# Minibinder designs against a DUF503 protein

The target is a DUF503 domain-containing protein from Actinomycetota.

Target sequence: MVLGLLELELHLPYCNSLKSKRKIVKSIIHKVRNRYNVSISEMDNNDLWQRTLIGISCVSKTENNVKNLFEKIEKEIFDTHLVNKIDKKISIFDSRI

Starting binder sequence: DDDDDDDDDDDDDDDDDLEKFEARKNHILNVLANANGVAKFRRRTARNALKDEFEKYKGDLEALKEILELFEKVAEKFQKESKRAKRKQ

Here is the predicted structure of the unmutated complex.
């Protein structure tokens, strides 16, 4: 059994307030959570208006299943054209190790 | 000679196992929260993952056992990561 953590640092080029940022980020989180079997959450709102950090996690039987799912989620997020990727980090934990 | 037969009720074991699994979950959540050398975001993401997986599989004790074993390993790795981060300061 494998846990994957995906950390996405995002730029929101059209965001001009903390309220607007929260609305955009909440929309992305809701869409992903409803469509994919993952846990997804945002970093605290102490960040700049045009930056956010989103955490996504998946538990599956294989590392490949986790990576394939994360690729689909990334595509869905960036196809909104509301955010751009600043940085991406993947962590994999395996119960056998 | 029938004094031994009232303690062998297997139906109670599933409820007791769920209560024990709930306690294990809560312990893991606490360990993850207190790994203060690990970034707050990473701790929060891992804790949310455990909460979600535990709730999803509440009706399947074998799945819960596997989930708890996985997250016990995650908690161990976070504790090691936390200690290493503090030494580098």
């Amino acid at each position: 059994m494998v846990l994957g953590l995906l950390e996405l640092e995002l730029h929101l080029p059209y965001c001009n307030s903390l309220k607007s940022k929260r609305k955009i980020v909440k929309s992305i989180i809701h869409k992903v959570r409803n469509r994919y079997n993952v846990s997804i959450s945002e970093m605290d709102n102490n960040d700049l208006w045009q930056r956010t950090l989103i955490g996504i996690s998946c538990v599956s039987k294989t590392e490949n299943n986790v990576k394939n799912l994360f690729e689909k989620i990334e595509k869905e997020i960036f196809d909104t054209h509301l955010v751009n990727k600043i940085d991406k980090k993947i962590s994999i934990f395996d119960s056998r190790i | 000679d029938d004094d031994d037969d009232d303690d062998d009720d297997d139906d109670d074991d599933d409820d007791d196992d769920l209560e024990k699994f709930e306690a294990r979950k809560n312990h893991i959540l606490n360990v993850l929260a207190n790994a203060n050398g690990v970034a707050k975001f990473r701790r929060r993401t891992a804790r949310n993952a455990l909460k979600d997986e535990f709730e999803k599989y509440k009706g399947d004790l074998e799945a819960l056992k596997e989930i708890l074993e996985l997250f016990e390993k995650v908690a161990e790795k976070f504790q090691k990561e936390s200690k290493r981060a503090k030494r580098k300061q």

Every structure and binding outcome here comes from computation, not from experiment.

## Phe41Ile, Glu53Arg and Phe78Trp

The starting binder is the first template. Its Phe41 and Glu53, in helix 2, touch target Glu7/Met43 and Val59 respectively, while Phe78 in helix 3 meets target Phe93. In this binder, the three changes are predicted to reduce binding.

Ile41 reaches more of the target's strands, Arg53 keeps target Val59, and Trp78 adds target Leu5. Binder Asp52 and Leu70 lose some packing, but no single cause stands out. The template stays.

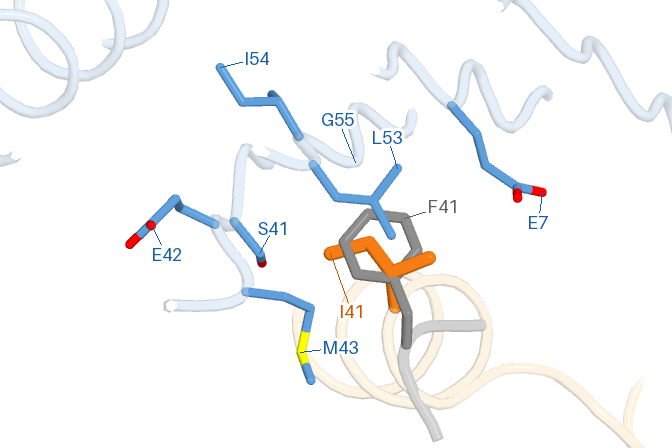
Phe41Ile near target Glu7, Met43 and Leu53, with the old side chain gray, the new one orange and target residues blue. Only one of the repeated predictions is pictured each time, with dashes for its possible hydrogen bonds; the text counts only contacts that most of the models share.

## Ala35Pro

Binder Ala35 lies in a loop and has no steady target contact. The predicted binding outlook is positive, and this design becomes the template.

Pro35 makes no steady contact either. However, binder Phe41 trades target Glu7 for Asp44, and binder Arg44 hydrogen-bonds to the backbone of target Met43. Proline may stiffen the loop and help position helix 2.

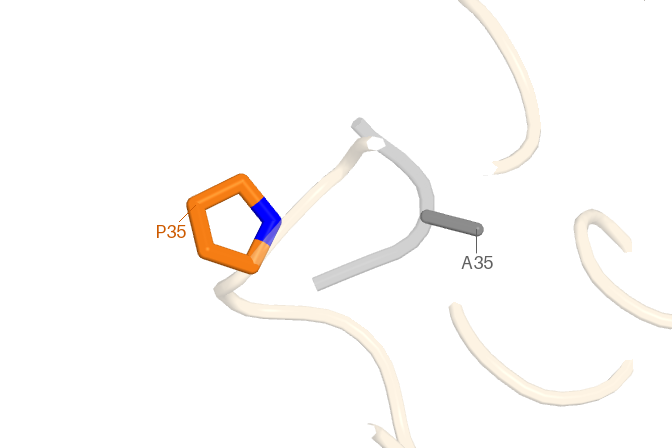
Ala35Pro, with the old binder overlaid on the new pose and no target residue nearby.

## Ala49Arg and Lys77Gln

Binder Ala49, in helix 2, only grazes target Leu3, Ser39 and Ser57; Lys77, in helix 3, rests on target Phe93. Scoring suggests better binding, so both changes enter the template.

Arg49 lies against target Leu3, Ser39, Ser57 and Cys58 and hydrogen-bonds to Asn37 and Ser39. Gln77 keeps its predecessor's contact, and binder Thr45 gains a backbone hydrogen bond to target Ser57. Arginine's long stem and polar tip plausibly suit this mixed surface, though its effect is not isolated.

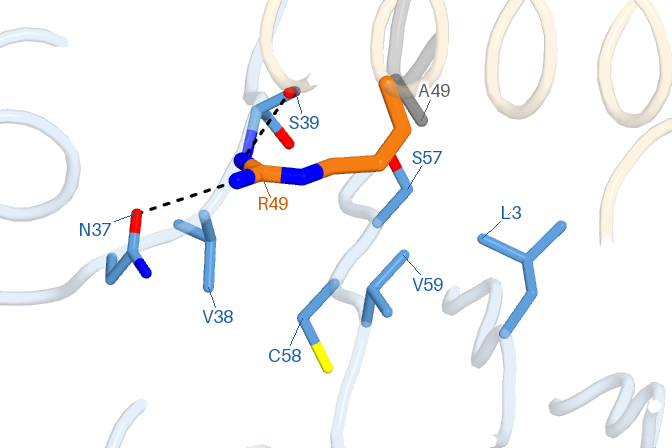
Ala49Arg among target Leu3, Asn37, Ser39, Ser57 and Cys58.

## Arg42Leu, Thr45Met and Lys56Ala

In helix 2, Arg42 contacts target Leu5 and Glu7, Thr45 covers target Leu5 and Gly55 through Ser57, and Lys56 brushes target Asn37. Together, these changes leave predicted affinity about as it is.

Leu42 keeps both partners, suggesting that positive charge is dispensable here. Met45 extends to target Leu6, Glu7 and Met43, while Ala56 has no steady contact. Gains and losses may cancel, and the template stays.

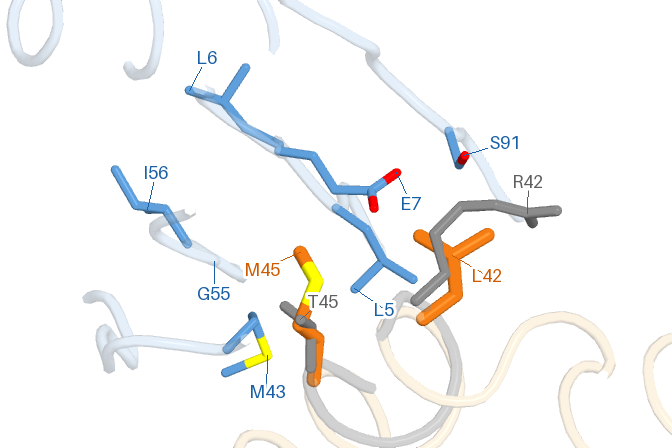
Thr45Met and Arg42Leu beside target Leu5, Glu7, Met43 and Gly55.

## Arg42Glu, Glu66Lys and Phe78His

Binder Arg42 meets target Leu5 and Glu7; in helix 3, Glu66 touches target Met1 and Phe78 touches target Phe93. These changes sharply reduce predicted binding and are dropped.

No reliable complex emerges. Glu42 could repel target Glu7, and histidine is a more polar partner for the target's ring, but these effects cannot be separated.

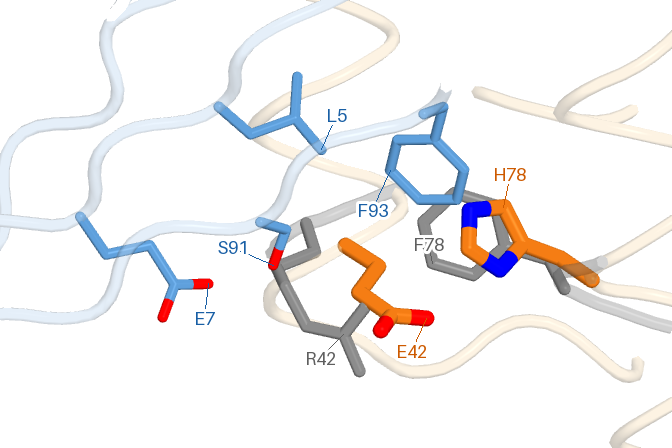
Arg42Glu and Phe78His overlaid on the template's pose near target Glu7 and Phe93.

## Arg42Lys and Glu53Phe

Binder Arg42 lies against target Leu5 and Glu7, and Glu53 against target Val59. The computed outlook for this pair is strongly negative.

The binder's placement becomes uncertain. Lysine preserves the charge, making the bulky phenylalanine the likelier suspect. Neither change is kept.

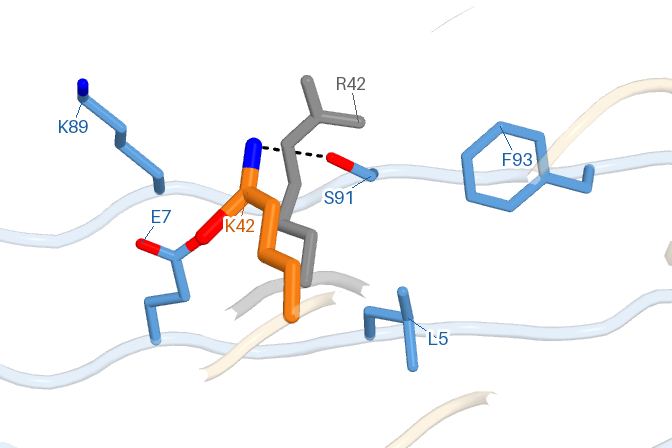
Arg42Lys near target Leu5 and Glu7.

## Asp52Gln, Ile67Ser and Phe78Ile

Binder Asp52 hydrogen-bonds to target Ser39, Ile67 skims target Met1, and Phe78 sits against target Phe93. Scoring suggests much poorer binding, and the template stays.

Without a dependable structure, the cause is open. The design alters a hydrogen-bond acceptor, makes a hydrophobic helix position polar and removes an aromatic ring all at once.

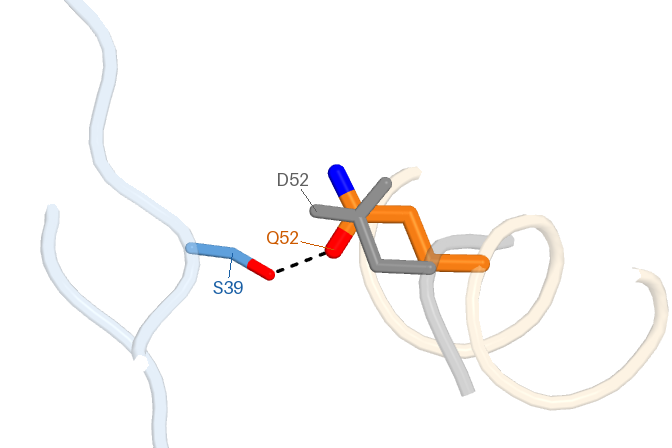
Asp52Gln beside target Ser39.

## Asn48Lys

Asn48, in helix 2, hydrogen-bonds to target Ser41. This change greatly weakens predicted affinity and is dropped.

Lys48 lies against target Ser39 instead. Binder Arg42 gains a salt bridge to target Glu7, but Thr45 loses its backbone bond to target Ser57. The long, charged side chain may disturb how the helix sits on the strands.

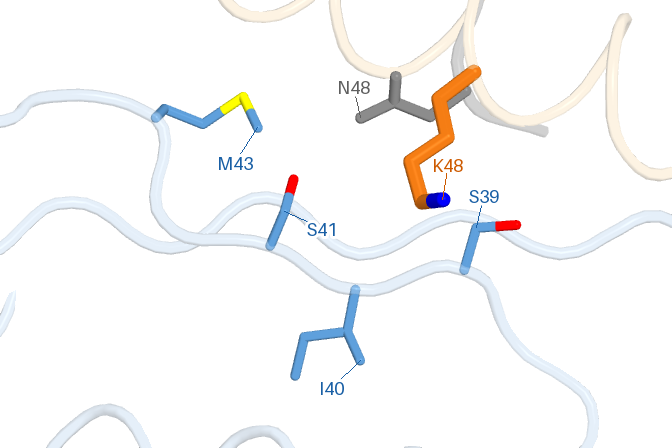
Asn48Lys near target Ser39, Ser41 and Met43.

## Phe41Met, Arg49Met and Val74Met

Binder Phe41 contacts target Met43, Asp44 and Leu53; Arg49 bonds to target Asn37 and Ser39; Val74 meets target Leu3 and Phe93. In this binder, the three methionines are predicted to reduce binding severely.

The complex cannot be modelled with confidence. Methionine cannot replace arginine's hydrogen bonds, although either other change could also contribute. The template stays.

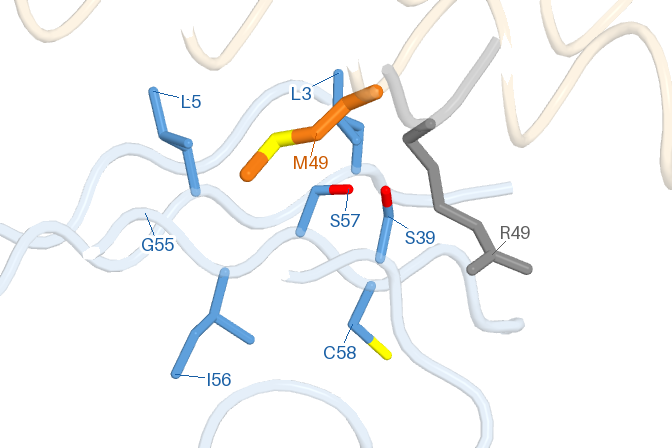
Arg49Met near target Leu3, Ser39 and Ser57.

## Arg87Ala

Arg87, near the end of helix 3, has no lasting target contact. The predicted outlook is roughly neutral.

Ala87 also stays off the target, which probably explains the indifference. The change is not kept.

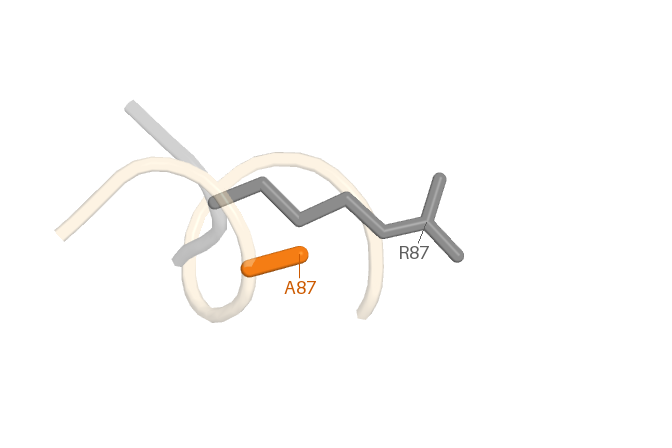
Arg87Ala, with no target residue close enough to draw.

## Thr45Gln, Leu70Phe and Phe78Lys

Binder Thr45 sits over target Leu5 and Gly55 through Ser57. Leu70 nestles among target Met1, Val2, Leu3, Val59 and Ser95, and Phe78 meets target Phe93. Scoring suggests far poorer binding, so the template stays.

No convincing arrangement is found. Phe70 may crowd its site, while Gln45 and Lys78 bring polar groups to hydrophobic partners.

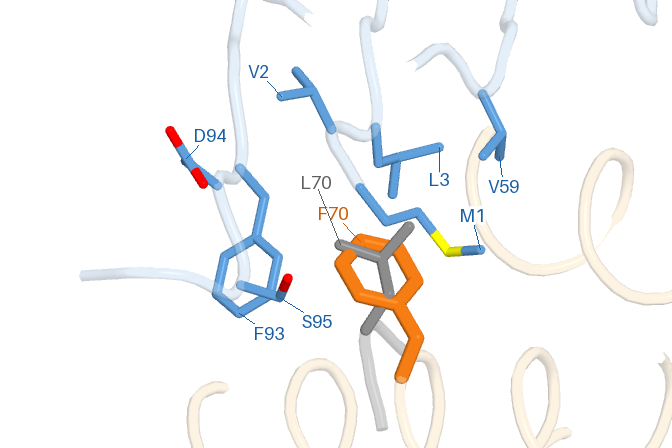
Leu70Phe among target Met1, Val2, Leu3, Val59 and Ser95.

## Leu70Trp and Phe71Leu

In helix 3, Leu70 and Phe71 share target Leu3 and Val59. Changing both weakens predicted affinity substantially, and neither change is kept.

The binding geometry is unresolved. Enlarging one residue while shrinking its neighbor may spoil the fit, even though both remain hydrophobic.

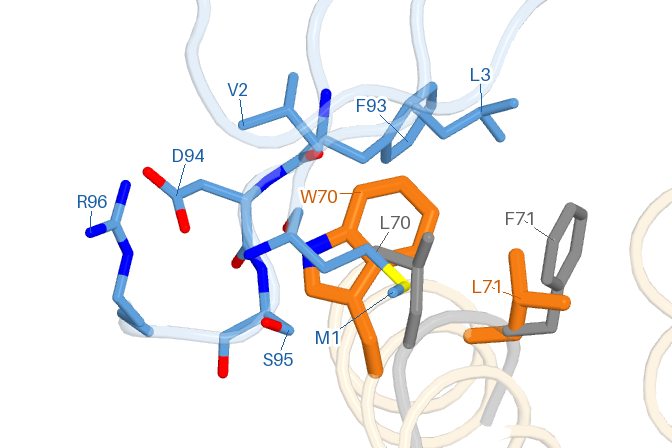
Leu70Trp and Phe71Leu overlaid on the template's pose near target Met1, Leu3 and Phe93.

## Glu53Phe

Binder Glu53 rests against target Val59. On its own, this change is predicted to reduce binding sharply, and the template stays.

No trustworthy complex forms, so this change alone could explain the earlier result with Arg42Lys. Glutamate and arginine both maintain the contact, suggesting room for a flexible, polar-tipped chain but not a rigid ring.

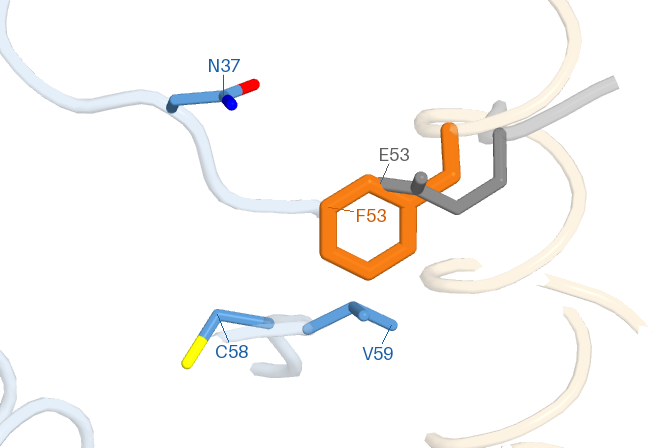
Glu53Phe overlaid on the template's pose near target Asn37, Cys58 and Val59.

## Asn48Thr and Lys56Gln

Binder Asn48 bonds to target Ser41, while Lys56 lightly touches target Asn37. The computed outlook is about neutral, and the template stays.

Thr48 only grazes target Ser39, Gln56 hydrogen-bonds to target Asn37, and binder Arg42 loses its packing on target Glu7. The Ser41 bond seems dispensable, so lysine's earlier penalty more likely reflects length or charge.

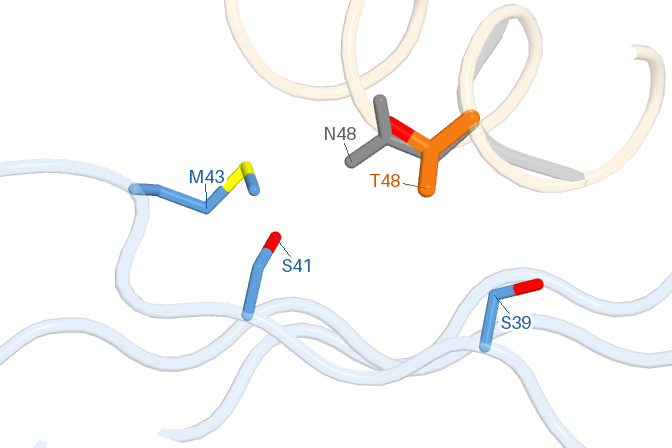
Asn48Thr near target Ser39, Ser41 and Met43.

## Thr45Met, Lys56Arg and Ile67Leu

Binder Thr45 covers target Leu5 and Gly55 through Ser57; Lys56 and Ile67 skim target Asn37 and Met1 respectively. Scoring suggests better binding, and this design becomes the template.

Met45 spans target Leu5, Leu6, Glu7, Met43 and Gly55 and retains the backbone bond to Ser57. Arg56 and Leu67 touch only lightly, and binder Asn48 loses its bond to target Ser41. Methionine may fill the space over the target's glycine, but it also appeared in a neutral design, so the credit belongs to the combination.

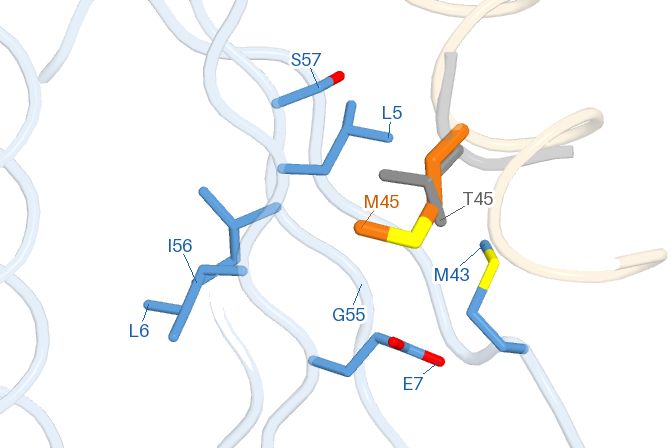
Thr45Met against target Leu5, Glu7, Met43, Gly55 and Ser57.

## Glu53Phe with Met45 in place

In the updated template, Glu53 still contacts target Val59. Phenylalanine greatly weakens predicted affinity and is dropped.

Again the binder has no reliable placement, suggesting that the newly adopted changes do not make room for the ring.

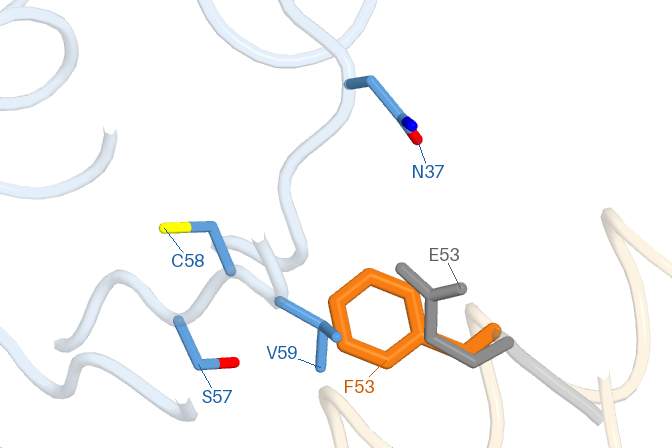
Glu53Phe overlaid on the template's pose near target Asn37, Ser57 and Val59.

## Phe41Thr, Asn48Lys and Glu53Phe

Binder Phe41 contacts target Met43, Asp44 and Leu53; Asn48 now only brushes target Ser39, Ser41 and Met43; Glu53 meets target Val59. In this binder, the combination sharply reduces predicted binding.

The modelled complex is unreliable. Lys48 and Phe53 each carried a large penalty alone, so little can be learned about Thr41. The template stays.

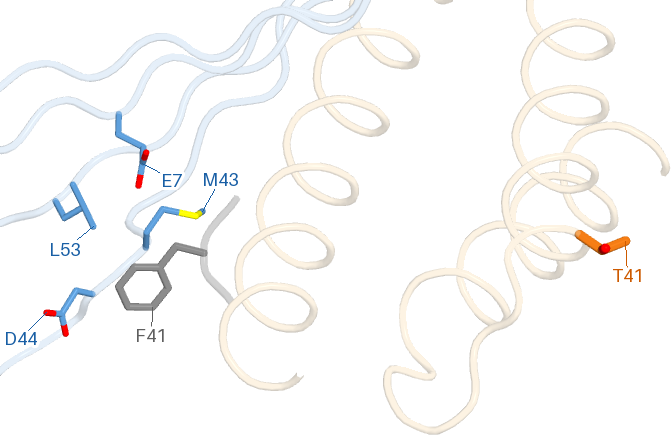
Phe41Thr overlaid on the template's pose near target Met43, Asp44 and Leu53.

## Arg42Lys and Glu53Phe with Met45 in place

Binder Arg42 still touches target Leu5 and Glu7, and Glu53 touches target Val59. The predicted outlook is strongly negative, and neither change is kept.

No clear binding mode emerges. Phe53 is probably sufficient to explain this, leaving lysine's own effect unknown.

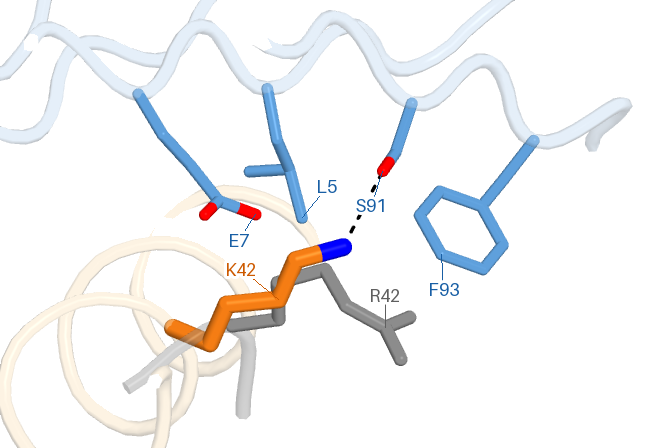
Arg42Lys beside target Leu5 and Glu7.

## Arg42Lys, Arg49Asn and Lys73His

Binder Arg42 contacts target Leu5 and Glu7, Arg49 bonds to target Asn37 and Ser39, and Lys73 bonds to the backbone of target Ser95. Scoring suggests much poorer binding, so the template stays.

The structure is too uncertain to read. Asparagine and histidine may be too short to preserve those bonds, though neither is tested alone.

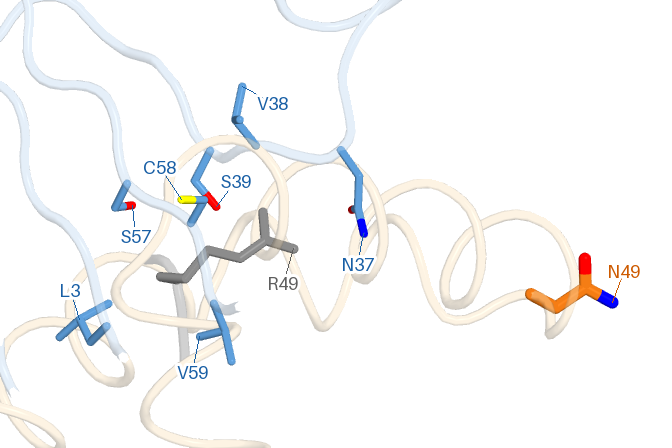
Arg49Asn overlaid on the template's pose near target Leu3, Asn37, Ser39 and Ser57.

## The best design and what the target favors

The best design carries Ala35Pro, Thr45Met, Ala49Arg, Lys56Arg, Ile67Leu and Lys77Gln. Its predicted binding is far better than the starting binder's, and its interface is modelled with confidence.

Final binder sequence: DDDDDDDDDDDDDDDDDLEKFEARKNHILNVLANPNGVAKFRRRMARNRLKDEFERYKGDLEALKELLELFEKVAEQFQKESKRAKRKQ

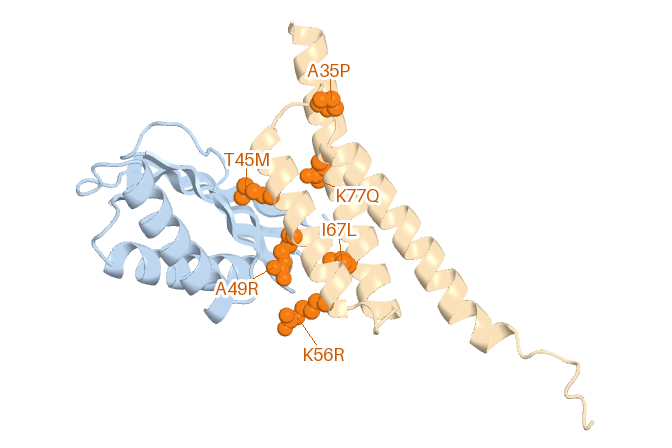
The whole complex, with the target pale blue, the binder pale orange and side chains that differ from the start as orange spheres.

The predictions favor two helices laid across the target's strands. In helix 2, they favor Phe41 against target Met43 and Leu53, Met45 over target Leu5 and Gly55, and a long hydrogen-bond donor, Arg49, reaching target Asn37 and Ser39. Binder Asp52 also bonds to that serine. Proline at binder position 35 appears to help indirectly.

In helix 3, they favor keeping hydrophobic Leu70, Phe71, Val74 and Phe78 over the patch formed by target Leu3, Val59 and Phe93, with binder Lys73 reaching the backbone of target Ser95. Binder positions 56 and 87 look tolerant.

The clearest changes to avoid are phenylalanine at binder position 53 and lysine at 48, each predicted to be very costly alone. Every design that replaces Arg49, Leu70 or Phe78 also has poorer predicted binding, though always alongside other changes.